Antibody recognition of a CS domain-containing protein from Aphanomyces astaci

A leucine on a short helix, with acidic residues on nearby strands, marks the site that an antibody Fv addresses on this CS domain-containing protein from Aphanomyces astaci.

The target sequence, which may be one domain of the protein: MARRSSAILDDAAAAYHPTDDDATAILSRAVDPSGQFGWTQTLEELYVYVPVRPRIVRKGVNVLATQSTDHHWFTVIVDTIPRVHAQLAAPVQCALLDWEIAAQKESSPFYTRAVLATSTGPSMEVCITLVKQAPARWGSLFS

The starting design: VH: EVQLQQSGAELVRPGALVKLSCKASGFTLYRRVIHWVKQRPEQGLEWIGWIIPSRGRIIYDPRFRGKASITADTSSNTAYLQLSSLTSEDAAVYYCATGSASLSLNMSYWGQGTTLTVSA VL: DIQMTQSPSSLFASLGGKVTITCKASQDIGKSLAWFQHKPGKGPRLLIHYASTLEPGIPSRFSGSGSGRDYSFSISNLEPEDIATYYCLQYNSLSTFGGGTKLEIK

Here is the predicted structure of the unmutated complex.
């Protein structure tokens, strides 16, 4: 199946009056065709998932979101290798960036139920939270 | 309607500890970014820090580490600012603030402020 | 830490006139900059976020611009209600207020 980019941004958030319950609803899930990352979103947040090796340690991971006048770079480096390096589709609140290394959970776009019965060890991911500058549904993670 | 109601004026002695409150109505604090800001006439506005109760995250300006402790009680929908080892430098008006949406650093809504006086 | 240098510290202006206030950041803050109005006895009021986006209900005579390290805020058609102290705030890393600008109208 060929990868498709959204040509139309959803601006429903501008006309919407969200409640706390609406702010937690997952609007989409996707895995990049490269398999390098997956992501989900709510109206206000982006969750990015980067698969990593089982023995990864925090010192081996760097997650950066930088804003300048012309660029909104997002970078994930694992063991000195850039796994993600791209411009975000829209601005985020860089000061609210958070991330952790965790075992894969049902929230991950990479999760499959079938592995639970025969797992020989946890699939590990870098789980990243970004907060949108403006609430909106994003058609793509990157521009 | 989003409202932040702060506790009343405090008069305290140097070296004491005080805990200021900020009660939210019209929204739940749990998923919000709640800021605290200090205001003195000669120093203007100073950002102290924020808390996100849903994430257990608390961030301080380095100048307030060891002085300020920010907490929240979701059952009472109230955020708190505790100030310790009070000196005359701590005498100020203290504000709480939050954004118009859950996870927003924009300080769209402000409490009325709490005046703290430290007797000499 | 990001330092914010706000200029001028005070202004006198005439009704119907225009004023401009500037803030300079110690490093690029990517338009993560807000402007506030503060009147005695009241909490601060957010006017502008993301350098140039007006908050709902703020008159269009208030404006903001800038990028990188250099930001400006202007009020046109000054009214008596505009007497206040104005502050910028960077929120790219932690948050830092500028020193403030006291506006008086003759």
């Amino acid at each position: 199946m060929a990868r498709r980019s959204s040509a139309i941004l959803d601006d429903a958030a501008a006309a919407y009056h969200p409640t706390d319950d609406d702010a937690t609803a997952i609007l989409s899930r996707a895995v990049d065709p490269s398999g390098q990352f997956g992501w989900t979103q709510t109206l206000e947040e982006l969750y990015v998932y980067v698969p990593v090796r089982p023995r990864i340690v925090r010192k081996g991971v760097n997650v950066l979101a930088t804003q300048s006048t012309d660029h909104h770079w997002f970078t994930v480096i694992v063991d000195t290798i850039p796994r993600v390096h791209a411009q975000l589709a829209a601005p985020v609140q860089c000061a609210l960036l958070d991330w952790e290394i965790a075992a894969q959970k049902e929230s991950s776009p990479f999760y499959t139920r079938a592995v639970l019965a025969t797992s020989t060890g946890p699939s590990m991911e870098v789980c990243i939270t970004l907060v949108k500058q403006a609430p909106a549904r994003w058609g793509s993670l990157f521009s | 309607e989003v409202q932040l109601q702060q506790s009343g004026a405090e008069l305290v002695r140097p070296g004491a500890l005080v805990k200021l409150s900020c009660k939210a109505s019209g929204f739940t604090l749990y998923r919000r970014v709640i800021h605290w800001v200090k205001q003195r006439p000669e120093q203007g506005l100073e950002w102290i820090g924020w808390i996100i109760p849903s994430r257990g995250r608390i961030i301080y300006d380095p100048r307030f580490r060891g002085k300020a402790s920010i907490t929240a009680d979701t059952s009472s929908n109230t955020a708190y600012l505790q100030l310790s080892s009070l000196t005359s430098e701590d005498a100020a008006v203290y504000y709480c603030a939050t954004g118009s949406a859950s996870l927003s650093l924009n300080m769209s809504y402000w409490g009325q402020g709490t005046t703290l006086t430290v007797s000499a | 830490d990001i330092q914010m240098t706000q200029s001028p510290s005070s202004l006198f202006a005439s009704l119907g006139g225009k004023v401009t206030i500037t803030c300079k950041a110690s490093q690029d803050i990517g338009k993560s900059l807000a402007w506030f109005q503060h009147k005695p006895g009241k909490g601060p009021r957010l006017l502008i976020h993301y350098a140039s986006t007006l908050e709902p209900g703020i008159p269009s005579r208030f404006s903001g611009s800038g990028s990188g390290r250099d930001y400006s805020f202007s009020i046109s058609n000054l009214e008596p209600e505009d007497i206040a102290t104005y502050y910028c705030l960077q929120y790219n890393s932690l948050s830092t207020f500028g020193g403030g600008t006291k506006l008086e109208i003759k």

All structures and effects on binding are computed rather than measured, and reflect a prediction model's judgment of the interface. Numbering is sequential along each chain. Antibody residues carry the prefix VH or VL, and residues without one belong to the target.

At the start, that leucine, Leu96, lies against VH Trp50 and VH Leu105. Glu45 forms salt bridges with VH Arg31 and VH Arg55, while VL meets the stretch from Gln67 to Thr69. Each variant is made from and compared with the current lead, initially this design.

Variant 1. VH Leu103→Asn/VL Asp28→Ser scores far below the starting design. VH Leu103 ordinarily rests against Glu45 and Val131 and hydrogen-bonds through its backbone to Gln93, while VL Asp28 lies against Ser68. The model cannot place the variant reliably. A polar amide probably suits Val131 poorly, although the two substitutions are not tested apart.

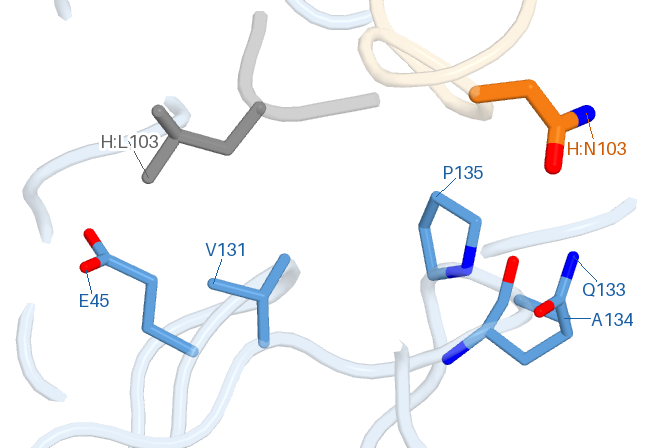
VH Leu103→Asn overlaid on the earlier pose, with the old side chain gray, the new one orange, and target Glu45, Val131, Gln133, Ala134 and Pro135 blue. Throughout, dashed lines are the polar contacts of just the one model drawn; the description keeps to bonds found in a majority of the models.

Variant 2. With VH Arg31→His/VL Tyr50→Met, predicted affinity is much lower. The arginine contacts Thr24 and pairs with Glu45, and the tyrosine covers Pro91 and Gln133. No dependable complex emerges after the change. Histidine is shorter and mostly neutral, and methionine lacks a flat ring, so either loss could be responsible.

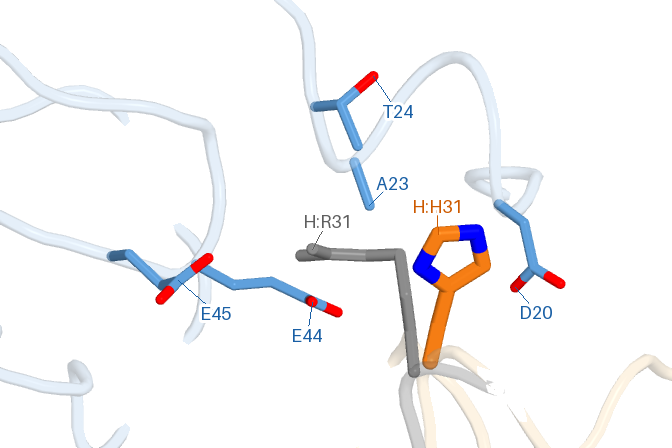
VH Arg31→His overlaid on the earlier pose, near Asp20, Thr24, Glu44 and Glu45.

Variant 3. VH Ser100→Lys ranks about level with the starting design and is not kept. The serine has no steady partner, whereas the lysine forms a salt bridge with Asp11 as the antibody shifts position. An added charge pair need not bring a net gain, perhaps because both partners must give up water.

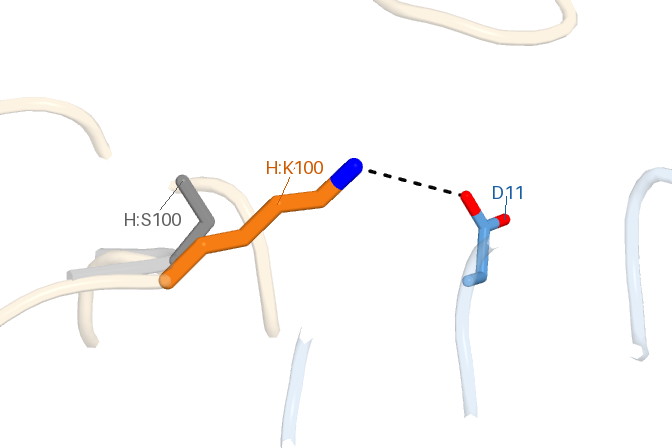
VH Ser100→Lys and Asp11, with the earlier antibody overlaid on the new pose.

Variant 4. VH Ser102→Pro scores above the starting design and becomes the current lead. A backbone hydrogen bond to Glu44 gives way to glancing contact with Asp20 and Glu44, so the contacts do not explain the gain. Proline restricts backbone rotation and may hold CDR-H3 in a useful shape.

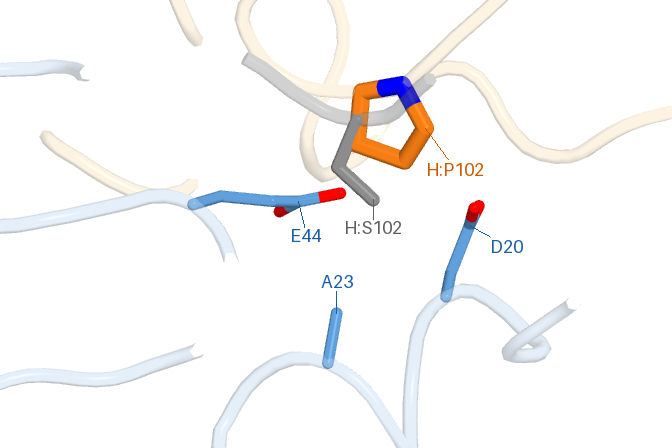
VH Ser102→Pro beside Asp20, Ala23 and Glu44.

Variant 5. VL Ile29→Asp/VL Asn92→Trp is far less likely to bind, by the model. In the current lead, the isoleucine only brushes Gln67, and the asparagine shares a main-chain hydrogen bond with Ala95. The variant has no trustworthy pose. A new charge might unsettle CDR-L1, or the bulky indole might obstruct the close approach of CDR-L3.

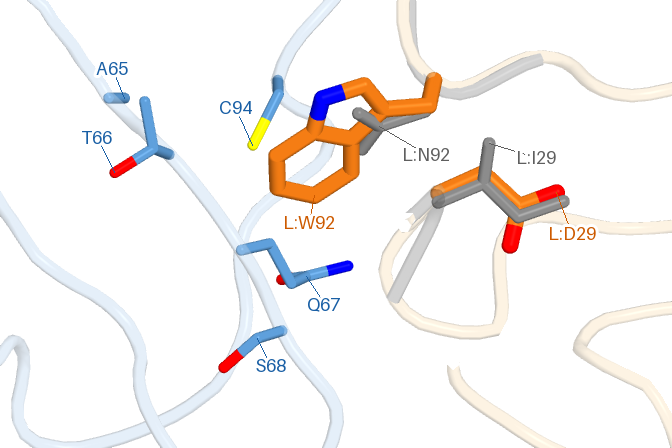
VL Ile29→Asp/VL Asn92→Trp overlaid on the earlier pose, near Gln67, Ser68 and Cys94.

Variant 6. VH Trp50→Phe/VH Ser104→His ranks lower than the current lead. Phenylalanine still meets Leu96, and histidine adds only faint contacts with Glu44 and Pro135 to the serine's light touch on Gln93. The smaller ring may cover Leu96 less well, but the contacts leave the cause open.

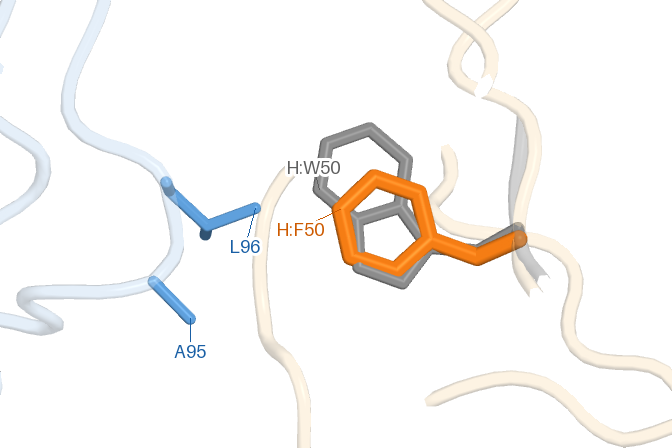
VH Trp50→Phe beside Ala95 and Leu96.

Variant 7. For VH Arg57→Lys/VH Leu105→Arg, predicted affinity is far lower. VH Arg57 normally pairs with Asp98 and hydrogen-bonds to the Leu96 backbone, while VH Leu105 nestles against Gln93 and Leu96. The variant's placement is uncertain. Lysine keeps the charge but lacks arginine's spread of hydrogen-bond donors, and the new arginine would bring charge to a nonpolar contact; either could be costly.

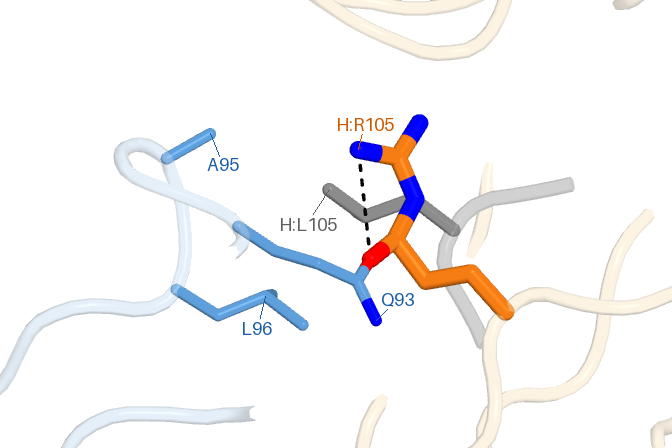
VH Leu105→Arg with Gln93, Ala95 and Leu96.

Variant 8. VL Gly30→Val scores far below the current lead. The glycine backbone hydrogen-bonds to Gln67, and with valine the model finds no convincing arrangement. Here a single substitution accounts for the loss. CDR-L1 probably needs either the close approach or the unusual backbone angles that glycine permits.

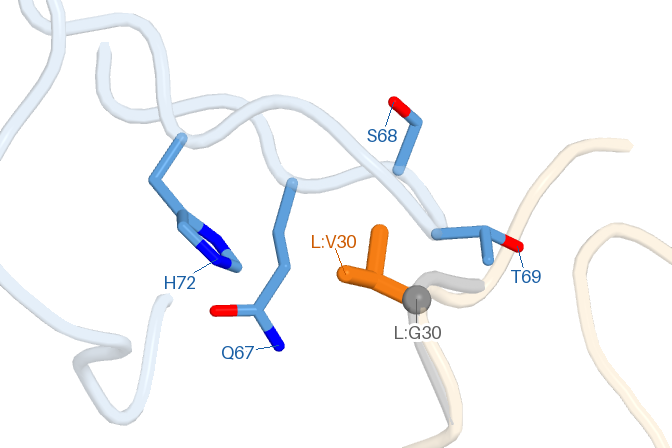
VL Gly30→Val overlaid on the earlier pose, near Gln67, Ser68, Thr69 and His72.

Variant 9. VH Arg31→Lys/VH Arg57→Ser/VH Pro102→Asp/VL Tyr91→Asn is less likely to bind, by the model. The pose shifts, VH Lys31 fails to keep the salt bridges to Glu44 and Glu45, and VH Ser57 gives up both Asp98 and the Leu96 backbone. VH Asp102 brings a like charge near Glu44, while VL residue 91 grazes Ala95 in either form. Poorer charge complementarity is a plausible shared cause.

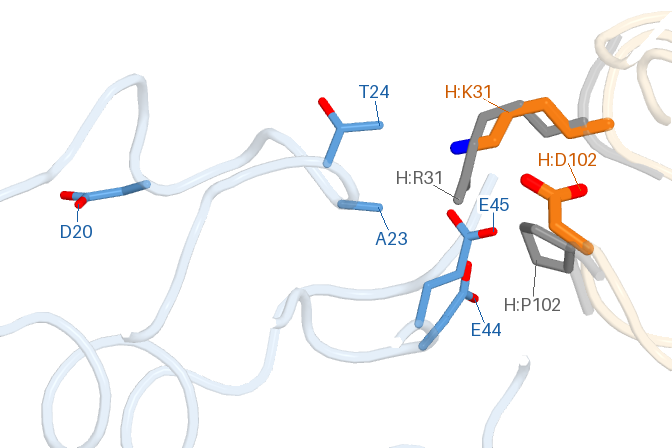
VH Arg31→Lys/VH Pro102→Asp near Asp20, Thr24, Glu44 and Glu45.

Variant 10. VH Ile52→Leu/VH Pro53→Val/VH Ser54→Tyr/VH Ala101→Arg ranks higher, and all four substitutions pass into the current lead. Two previously idle positions now reach the target. The tyrosine leans on Glu45 and hydrogen-bonds to it and to Tyr47, while the arginine bonds to the Gln133 backbone and lies along Pro135. VH Leu103 also regains contact with Val131. VH residue 52 still only skims Leu96, and VH residue 53 has no steady partner. The longer reach of tyrosine and arginine offers a likely explanation, though no substitution is isolated.

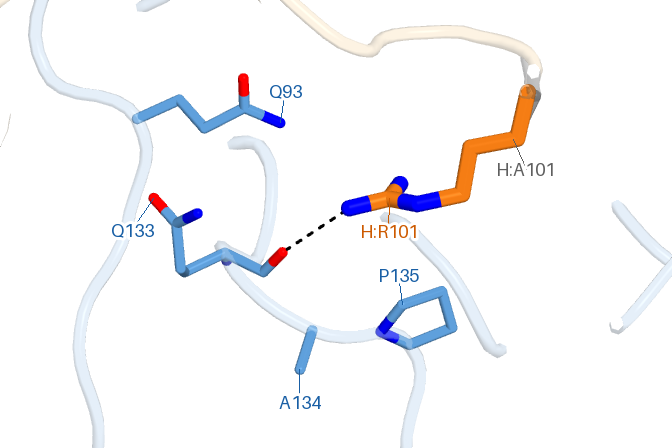
VH Ala101→Arg with Gln93, Gln133, Ala134 and Pro135.

Variant 11. VH Arg32→Tyr/VH Val33→Leu gives higher predicted affinity, and both are carried forward. Leucine, one carbon longer, settles against Leu96 where valine hardly reaches it. VH residue 32 makes no steady contact before or after, but could act through the shape of CDR-H1. Nearby, VH Tyr54 gains contact with Thr24, and VH Arg55 now lies against Tyr47 and hydrogen-bonds to it.

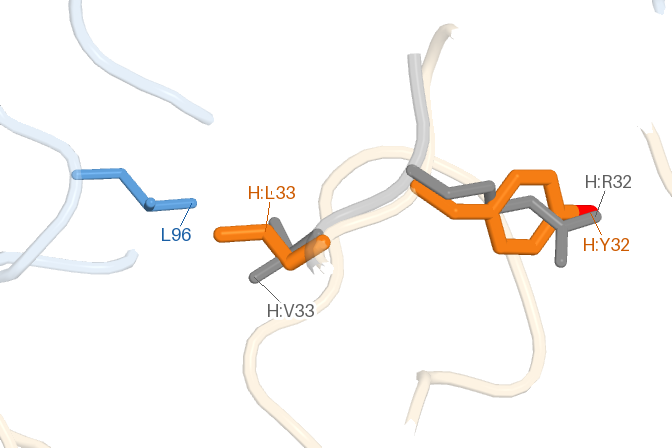
VH Arg32→Tyr/VH Val33→Leu with Leu96.

Variant 12. VH Trp50→Leu/VH Arg101→Met/VH Ser104→Leu/VH Leu105→Trp scores below the current lead. VH Leu50 loses Leu96, and methionine keeps Pro135 but cannot supply the hydrogen bond to Gln133. VH Leu104 makes only marginal contacts. VH Trp105 retains the backbone bond to Gln93 while its ring meets Ala95 and Leu96. Elsewhere, VH Arg55 trades packing against Tyr47 for Thr129, and VL Asn92 gains a bond to the Gln67 backbone. The losses apparently outweigh the additions.

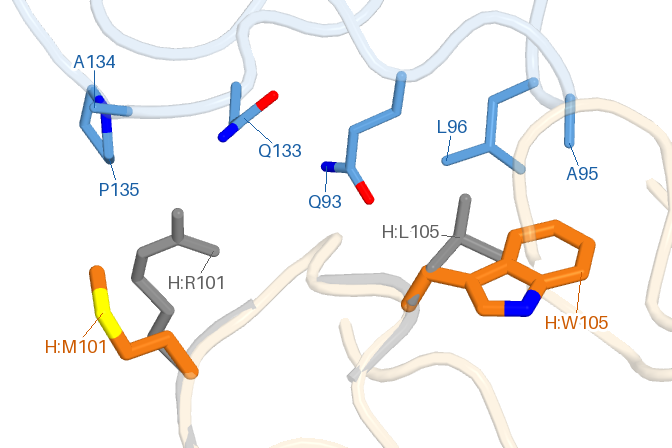
VH Arg101→Met/VH Leu105→Trp with Gln93, Ala95, Leu96, Gln133 and Pro135.

Variant 13. VH Tyr54→Leu/VH Leu103→Met/VH Leu105→Ala/VL Asn92→Ser ranks far lower. Methionine preserves most of its predecessor's contacts, apart from Glu44. However, VH Leu54 lets go of Thr24 and Glu45, alanine keeps only the backbone bond to Gln93, and VL Ser92 loses the main-chain bond to Ala95. The interface thins in several places at once, which probably explains the size of the fall.

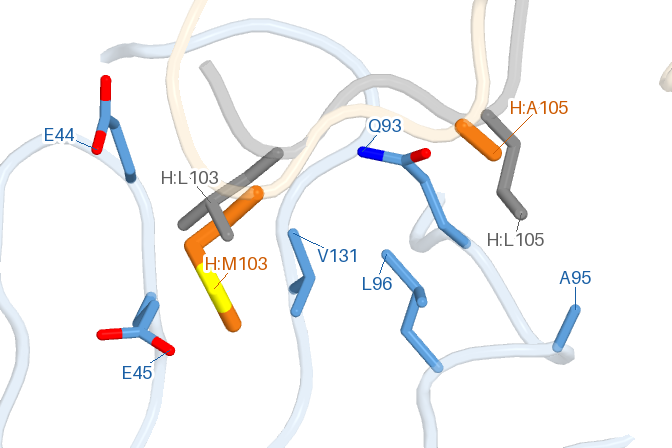
VH Leu103→Met/VH Leu105→Ala with Glu44, Glu45, Gln93, Leu96 and Val131.

Variant 14. VL Asp28→Asn/VL Lys31→Leu leaves predicted affinity about the same, and the current lead stands. Contact between VL residue 28 and Ser68 loosens, while Gln67 gains hydrogen bonds with VL Asn92 and the backbones of VL Ile29 and VL Leu31. Neither original charge seems essential, and the extra bonds yield no net advantage.

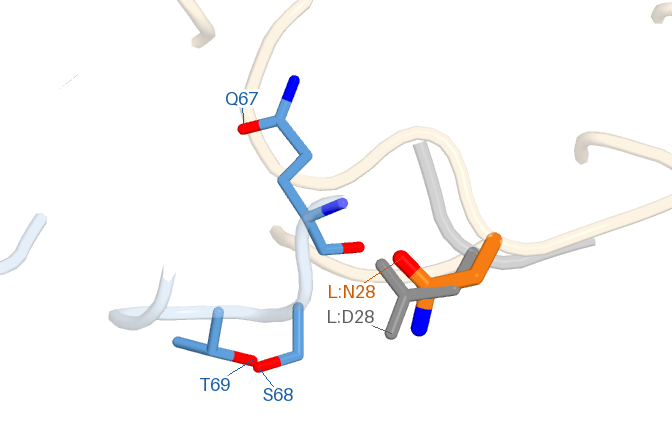
VL Asp28→Asn beside Gln67, Ser68 and Thr69.

Variant 15. VH Leu103→Thr/VL Asp28→Gly is much less likely to bind, by the model. Threonine holds the backbone bond to Gln93 but no longer fills the space against Glu44, Glu45 and Val131. VH Tyr54 also loses Thr24, and VH Arg55 loses Tyr47. Glycine gives up Ser68. Since variant 14 tolerates a looser Ser68 contact, suspicion falls mainly on the short, polar threonine, without proof.

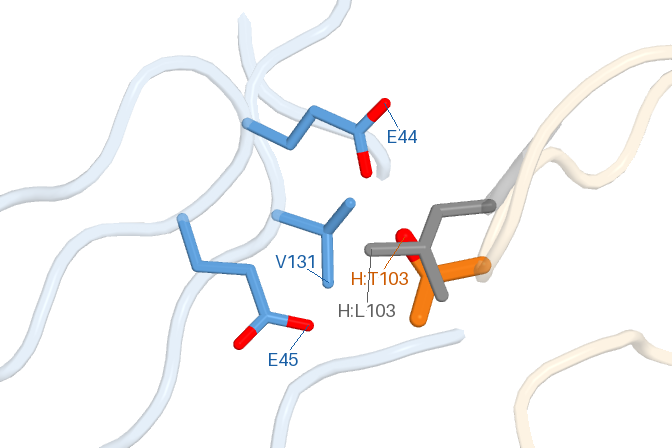
VH Leu103→Thr beside Glu44, Glu45 and Val131.

Variant 16. VH Arg55→Trp/VH Pro102→Ser/VH Leu103→Val/VH Ser104→Lys scores far below the current lead. No reliable pose is found, so the reasons are inferred. Tryptophan cannot reproduce the arginine's salt bridge to Glu45, valine may fall short of Val131, and serine undoes the favorable proline. The effect of lysine, at a position that only brushes Gln93, is unclear.

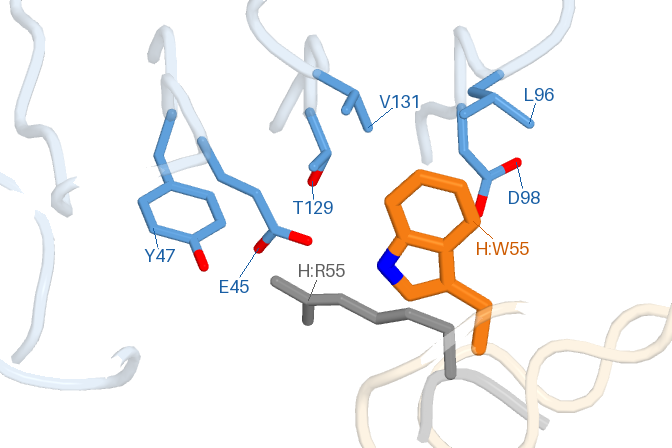
VH Arg55→Trp with Glu45, Tyr47, Asp98 and Thr129.

The best design overall is variant 11, which ranks far higher than the start. It carries VH Arg32→Tyr/Val33→Leu/Ile52→Leu/Pro53→Val/Ser54→Tyr/Ala101→Arg/Ser102→Pro, leaves VL unchanged, and has a confidently predicted interface.

Its sequence: VH: EVQLQQSGAELVRPGALVKLSCKASGFTLYRYLIHWVKQRPEQGLEWIGWILVYRGRIIYDPRFRGKASITADTSSNTAYLQLSSLTSEDAAVYYCATGSRPLSLNMSYWGQGTTLTVSA VL: DIQMTQSPSSLFASLGGKVTITCKASQDIGKSLAWFQHKPGKGPRLLIHYASTLEPGIPSRFSGSGSGRDYSFSISNLEPEDIATYYCLQYNSLSTFGGGTKLEIK

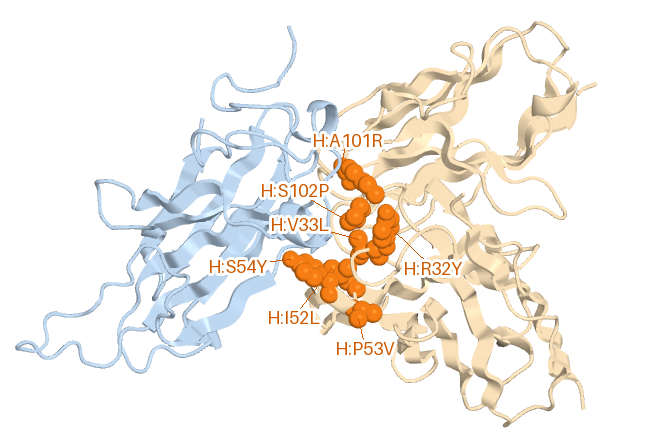
The final complex, with the target pale blue, the antibody pale orange, and side chains that differ from the start as orange spheres.

For this target, the predictions favor a nonpolar enclosure around Leu96, built from VH Leu33, VH Trp50 and VH Leu105, with VH Leu103 reaching Val131. Around it they favor arginines facing the acidic residues: VH Arg31 with Asp20 and Glu44, VH Arg55 with Glu45, and VH Arg57 with Asp98. Large side chains that both pack and hydrogen-bond extend the interface, VH Tyr54 toward Thr24 and Glu45, and VH Arg101 toward Gln133 and Pro135. Proline is preferred to serine at VH position 102, and VL contributes close backbone contacts, from VL Gly30 to Gln67 and from VL Asn92 to Ala95.

The clearest single substitution to avoid is VL Gly30→Val. On the evidence of combined substitutions, the predictions also disfavor shorter or polar residues at VH position 103, reduced cover or added charge around Leu96, and replacement of the salt-bridging arginines, even by lysine. Extra polar contacts at the edge of the site do not by themselves ensure higher predicted affinity.